Q: A tyrosine on one helix of phosphopantetheine adenylyltransferase, an enzyme of coenzyme A synthesis, sits at the heart of this site. The enzyme comes from unclassified Sphingobacteriales, and the design is a 90-residue minibinder.

Target: MTERIAVFPGSFDPITVGHIDLIERSLSIFDKVIVAIGINSQKQGYFPVDQRMKWLKELFGGNAQITVASYEGLTVDFCLQHNAKCIIRGVRNAADFDYERTIALLNTSMQSEVETILLPSAPQYSHISSTIVRELIRYKGNFSHLVPDCVTRDAT

Starting design: SSNSKKLEAALMFVIRIAVKMLDRYRADDDDDDDDDVLDFARRLLEDVEEILDYAHNRLDKKGVEMLRAELKDVKKKFGISDDDLDDDDQ

Predicted starting complex, target first:
């Protein structure tokens, strides 16, 4: 009961080097981190969920401190099901902060036991997003420096 | 009633934040450089709708109907489709 467990939720569509940096940094704070894909059945991602899960498992499967999962429903309910008292999110800029603060307040209103911790992105990653990666893929631009090798391998 | 009304008020407040952001960009409707803020407002609206889908049993039925009607009106007013959602990758 003293183990510090956090959930890092996201679409990871695809996972980027910015995500990896944040996830790795979160392990200095928490004993375990659950990297979790939230599934919305009414919104199809760019990559199939199975593909996104495969990438996460390839990247993190060898680390005993990291669990890879997917879930439907509220993130705070998933947190309680897994004895995680914290949600971790990254913030790249002021707009991210305003969004994430607003969502953190909603999450606390739904479940007061779950807190949100916001980690600032390192400066070199502040303009990296899955949206930019997806656009580069669509228009055949070079995206390999924004993502891990497994994403480059499978997305080309 | 207290937890139910608290969540209802929080969701309506988030909708109002999103509307204020969309109103600013509607008035300045030629500037693509503000797309991150517009995408932020759209994400807030979709998150509220998603919470309603998964947490409606934590709200009064009339509260859910009111919030869904407000979301529908806002989406119609600003021409928002479900495909406009931004990525939450950080």
């Amino acid at each position: 009961m003293t183990e510090r467990i956090a959930v890092f939720p996201g679409s990871f569509d695809p996972i980027t080097v910015g995500h990896i940096d944040l996830i790795e940094r979160s392990l200095s704070i928490f004993d375990k981190v659950i990297v979790a894909i939230g599934i919305n059945s009414q919104k199809q991602g760019y990559f199939p969920v199975d593909q996104r899960m495969k990438w996460l498992k390839e990247l993190f499967g060898g680390n005993a401190q990291i669990t890879v999962a997917s879930y439907e429903g509220l993130t705070v309910d998933f947190c309680l099901q897994h004895n995680a008292k914290c949600i971790i999110r990254g913030v790249r800029n002021a707009a991210d902060f305003d969004y994430e603060r607003t969502i953190a307040l909603l999450n606390t209103s739904m479940q007061s036991e779950v807190e949100t911790i916001l980690l600032p992105s390192a400066p070199q990653y502040s303009h990296i997003s899955s949206t930019i990666v997806r656009e580069l893929i669509r228009y055949k631009g070079n995206f390999s420096h924004l993502v891990p090798d497994c994403v480059t391998r499978d997305a080309t | 009633s207290s937890n139910s009304k608290k969540l209802e008020a929080a969701l309506m407040f988030v909708i109002r934040i999103a509307v204020k952001m969309l109103d600013r960009y509607r008035a300045d409707d030629d500037d693509d450089d503000d797309d991150d803020v517009l995408d932020f407002a759209r994400r807030l609206l979709e998150d509220v709708e998603e919470i309603l889908d998964y947490a409606h049993n934590r709200l009064d039925k009339k509260g859910v109907e009111m919030l869904r009607a407000e979301l529908k009106d806002v989406k119609k007013k600003f021409g928002i489709s479900d495909d406009d959602l931004d990525d939450d990758d950080q």

How do the two meet?

A: Every structure and binding outcome here is computed, not measured. The tyrosine is the target's Y99, which binder F40, R43, L44 and D47 surround. Two binder helices cover the target's T102, I103, L106 and M110, while an acidic tail reaches its R89, R92 and R134. Each variant is made from, and compared with, the best so far, called the working design.

Q: What is the verdict on Q90N in the binder: a help, a hindrance or neither?

A: Neither, by prediction. The shorter amide at the tail's tip stops packing against target G90 and R92 but keeps the hydrogen bond to G90. That bond joins two backbones, which may be why side-chain length matters little. Q90 stays.

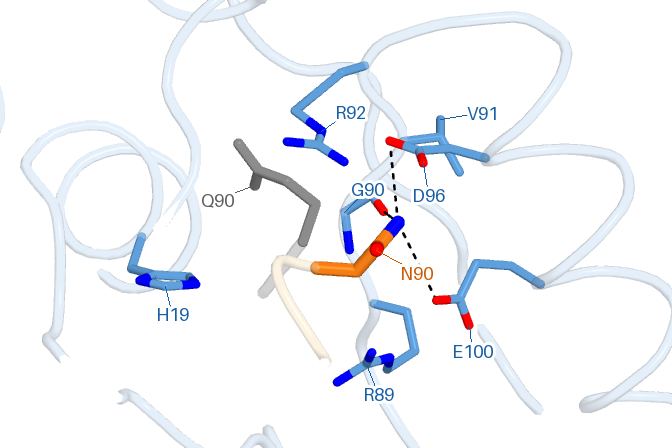
Q90N near target R89, G90 and R92, with the old side chain gray, the new one orange and target residues blue. Here and below, any dashes link polar atoms that lie close in one sampled model; some don't hold up in repeat predictions, and the text doesn't count them.

Q: Is the D87Y variant a stronger binder?

A: No, it is predicted to bind about as well. This tail position gives up a salt bridge with target R134, and the ring rests on target K43, Q44 and G45 instead. The new packing may offset the lost charge pair, or neither may count for much. D87 stays.

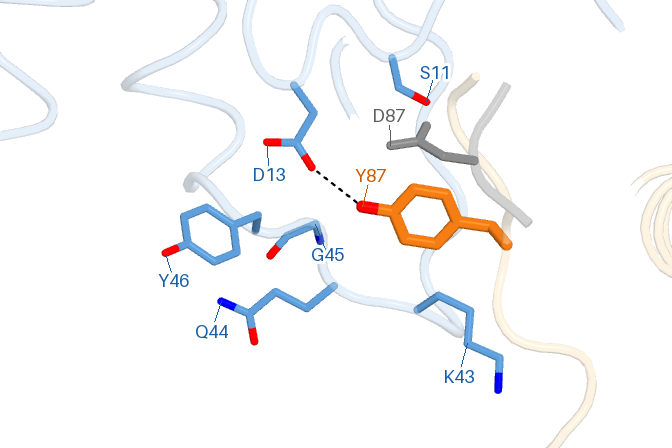
D87Y near target K43, Q44 and G45, with the old binder laid onto the new pose.

Q: How does I51V change affinity for the target?

A: It probably raises it a great deal. In the second helix, isoleucine touches target L106 and M110, whereas valine, a methyl group smaller, touches only M110. Binder L44 now reaches target I103, and binder F40 moves from target D98 to A95 and D96. The smaller side chain may let the whole helix settle more comfortably. This becomes the working design.

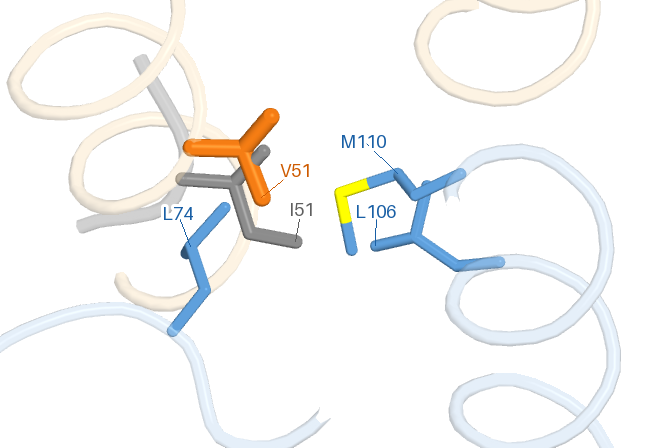
I51V beside target L74, L106 and M110.

Q: Can I order L11Q, L44I, D87N and Q90L together without losing binding?

A: No, binding likely drops sharply. The model cannot place this variant reliably, so only the old contacts offer clues. Binder L11 rests on target L106, and binder L44 on target Y99, T102 and I103. In the working design, Q90 hydrogen-bonds to target R89, while D87 has no lasting partner. A polar glutamine in the hydrophobic patch is a plausible cost, but no substitution is isolated.

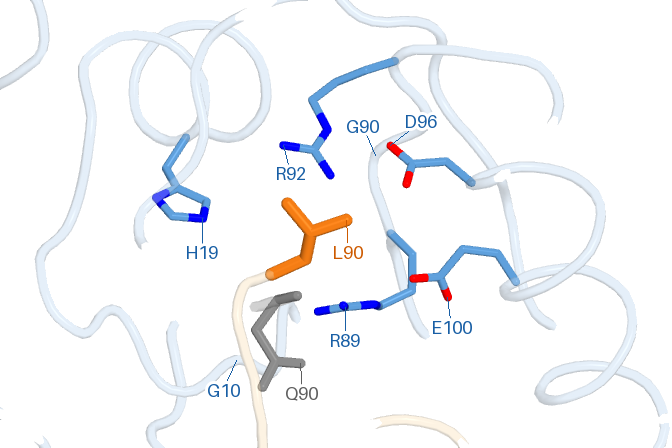
Q90L near target H19, R89 and R92.

Q: Does R58P help, hinder or do neither?

A: It is predicted to hinder badly, and no dependable binding mode emerges. Binder R58, in the loop after the second helix, forms a salt bridge with target D77. Proline removes that charge and constrains the backbone, and either effect could explain the loss. R58 stays.

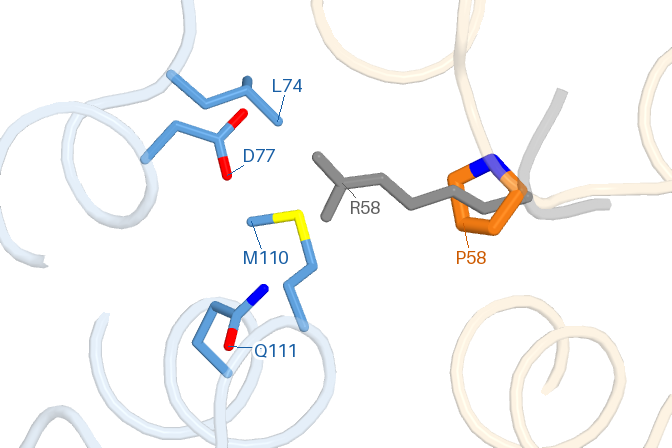
R58P near target D77 and M110, with the variant laid onto the earlier design's pose.

Q: Is the variant with V14Q and Q90E a stronger binder?

A: No, it is predicted to be far weaker, and its placement is uncertain. Binder V14, on the first helix, sits against target T102 and L106, where a longer, polar side chain probably fits poorly. Q90E also adds charge to an already acidic tail, at the residue that bonds to target R89. Either could be responsible, and neither is kept.

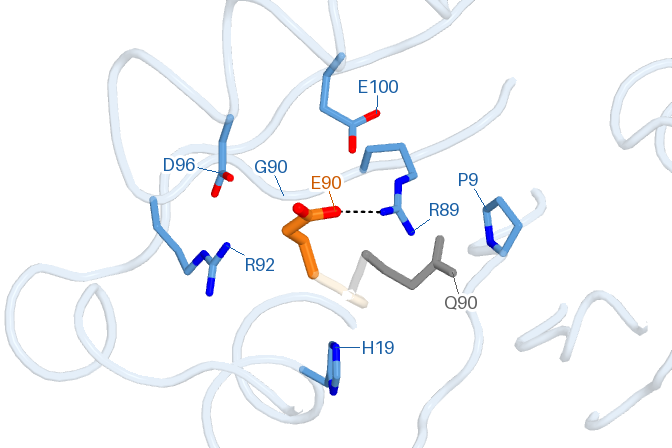
Q90E near target R89, R92, D96 and E100.

Q: How do L11Y, M21S, F40A and Y54R change affinity?

A: They probably lower it greatly. The model settles on no trustworthy complex, leaving the cause open. Binder L11 covers target L106, and binder M21 only grazes target D98. The set also removes the rings of binder F40, which lies on target A95, D96 and Y99, and binder Y54, which lies along target E72, G73 and L74 and hydrogen-bonds to E72.

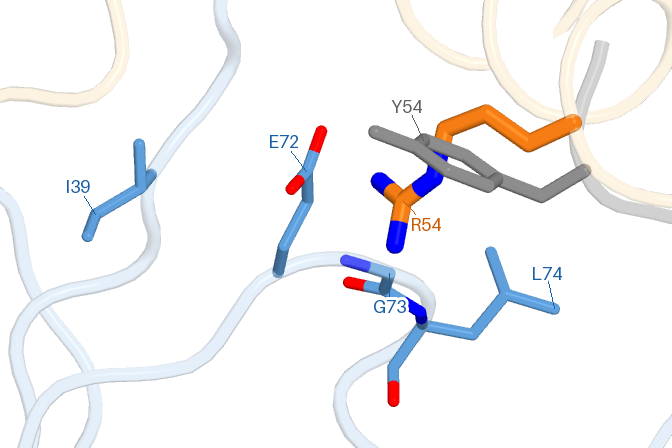
Y54R near target E72, G73 and L74, with the variant laid onto the earlier design's pose.

Q: Can I order L7H, M21V, F40W and D88E and expect binding to hold?

A: No, binding likely drops. Binder H7 still meets target M110, but V21 loses the faint touch on target D98. The larger W40 keeps target A95 and Y99 and trades D96 for D98, while position 88 drifts from target S11 toward R134. The binder shifts, and its D89 loses its hydrogen bonds to target T131. That displacement may be the cost, though its source is unclear.

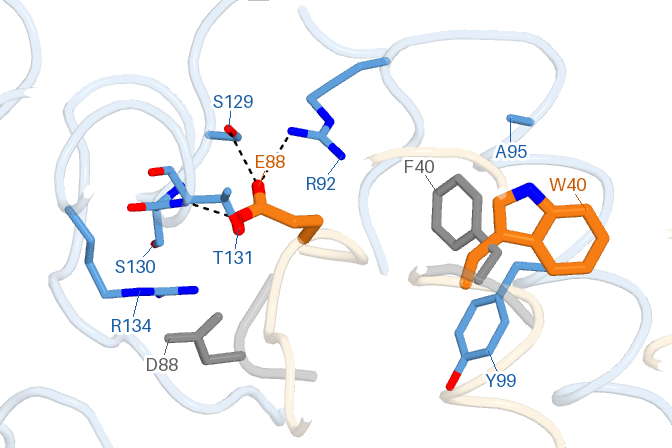
D88E and F40W near target A95, Y99, T131 and R134, with the old binder laid onto the new pose.

Q: What is the verdict on L7F with L44T?

A: A large hindrance, as modelled. Binder F7 adds target L106 to its contact with M110, but T44 keeps only target Y99, letting go of T102 and I103. Binder V14 also leaves L106. Threonine is short and polar, so I suspect it underfills the middle of the interface, although the new ring could also be pushing its neighbours away.

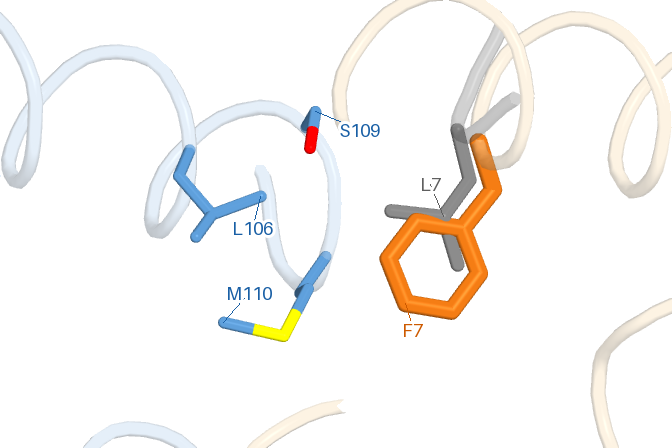
L7F beside target L106, S109 and M110.

Q: Is the L7T variant a stronger binder?

A: No, predicted binding is about the same. Threonine keeps the contact with target M110 and hydrogen-bonds to the backbone of target S109. This edge of the patch seems to tolerate a polar residue, yet the added bond brings no clear gain. L7 stays.

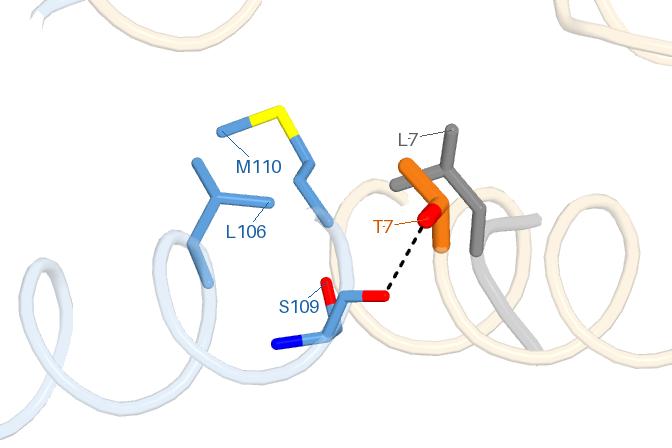
L7T beside target S109 and M110.

Q: How do D47W and Y54V change affinity?

A: They probably lower it. Binder D47 hydrogen-bonds to target Y99. Tryptophan loses that bond and spreads over target Y99, I103, L106 and M110, while V54 leaves target E72 and L74 and touches N40 and G73. The binder moves, pulling its L11 off target L106 and its V14 off target T102. The new bulk may displace existing packing, though the missing tyrosine could matter too.

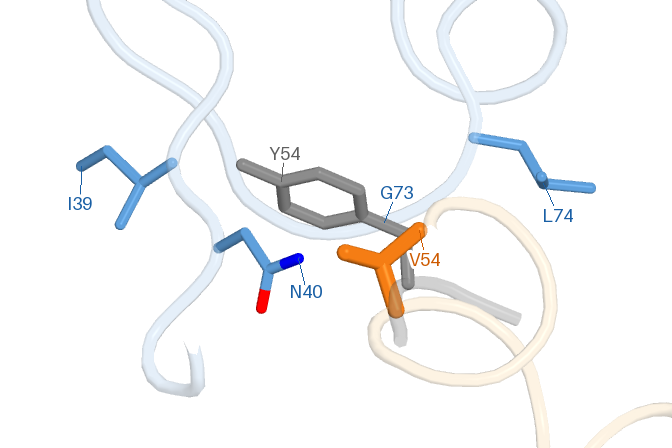
Y54V near target N40, G73 and L74, with the old binder laid onto the new pose.

Q: Can I order D36N, F40S, D87V and Q90N without risking binding?

A: Yes, binding is predicted to improve. Binder N36 now brushes target N93 and A95, and the small S40 only skims A95 and Y99. Position 87 still has no steady partner, and N90 swaps a hydrogen bond to target R89 for light contacts around it. Elsewhere, binder D47 packs against target Y99 and binder D89 forms a salt bridge with target R134. Less bulk and less negative charge near the target's D96 and D98 may help, but the contacts single out no cause. All four enter the working design.

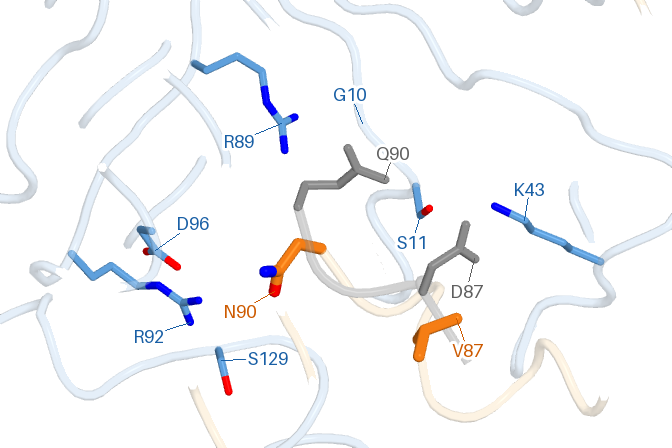
Q90N and D87V near target S11, K43, R89 and R92.

Q: Are L7R and V37Y a help, a hindrance or neither?

A: A help, by prediction. Binder R7 lies along target S109 and M110 and hydrogen-bonds to both backbones, as suits an arginine near the carbonyls at a helix's end. Binder Y37 reaches target A95, which valine does not. Each extends an edge of the interface, though the D89 salt bridge is lost. Credit cannot be divided, and both are carried forward.

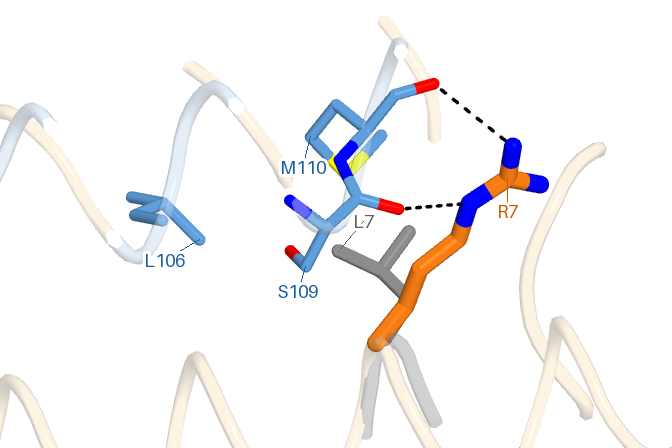
L7R beside target L106, S109 and M110.

Q: Is the variant with N36F, S40L, A55F and N90D a stronger binder?

A: No, it is predicted to be weaker. Binder F36 hardly engages the target, while L40 adds target A95 and F55 settles on target G73 and L74. In the working design, N90 hydrogen-bonds to target R89, G90, R92 and E100. Aspartate bonds to target H19 instead, perhaps because its side chain cannot donate to E100 and is repelled by it. Binder E50 also loses its bond to target N40. These polar losses may outweigh the added packing.

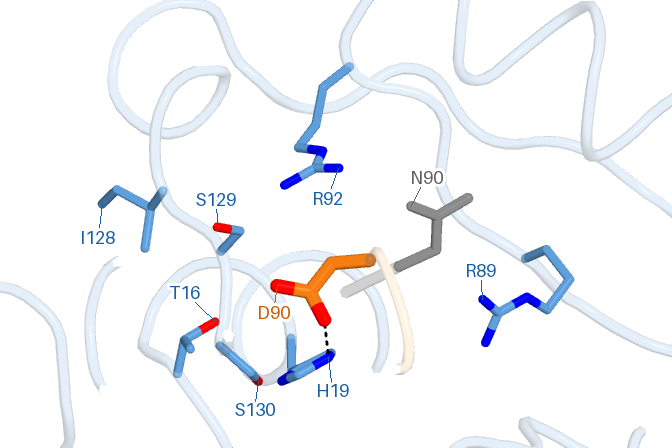
N90D near target H19, R89 and R92.

Q: How do Y37I, V51L, D53V and L85Q change affinity?

A: They probably lower it steeply. Binder I37 falls short of target A95, and L51 regains the contact with target L106 that isoleucine makes in the starting design. Binder A10 leaves L106 and binder S40 leaves target Y99, while positions 53 and 85 stay marginal. Renewed crowding at 51 would agree with the I51V result, but it is not isolated here.

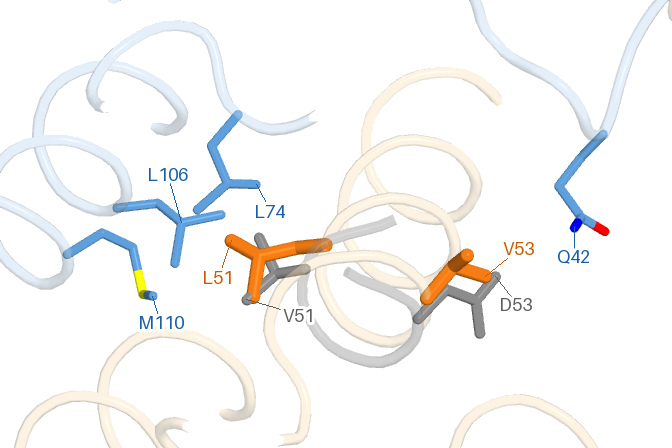
V51L and D53V near target Q42, L106 and M110.

Q: Which design comes out best?

A: The one carrying L7R, D36N, V37Y, F40S, I51V, D87V and Q90N. It is predicted to bind far better than the start, with a confidently modelled interface.

Final design: SSNSKKREAALMFVIRIAVKMLDRYRADDDDDDDDNYLDSARRLLEDVEEVLDYAHNRLDKKGVEMLRAELKDVKKKFGISDDDLDVDDN

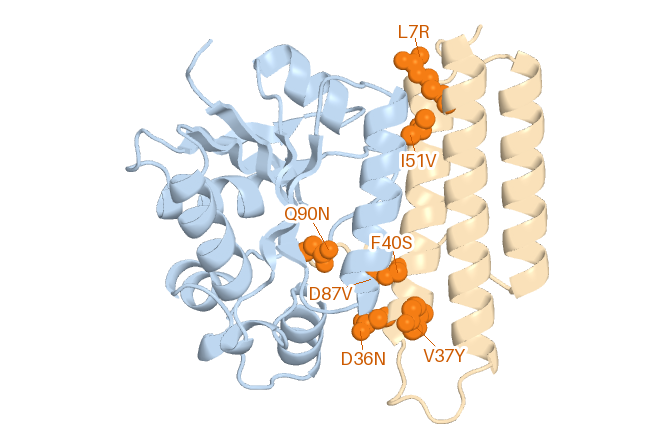
The final complex, with the target pale blue, the binder pale orange and side chains that differ from the start as orange spheres.

Q: What does this target want from a binder?

A: The predictions favor a close, uncrowded fit over the target's Y99, T102, I103, L106 and M110, from aliphatic side chains at binder positions 11, 14, 44 and 51. Valine at 51 is the clearest single gain.

Around that core they favor polar partners: binder D47 for target Y99, E50 for target N40, and R58 for target D77. In the tail, binder D88 pairs with target R89, D89 bonds to target S130 and T131, and N90 offers a neutral amide between target R92 and E100. Arginine at 7, tyrosine at 37 and serine at 40 are favored too, though only as parts of combined substitutions.

They argue against proline at 58 and, less certainly, against polar residues at 11, 14 and 44 or extra bulk at 40, 47 and 51. Added contact is of little use when it unseats the packing already there.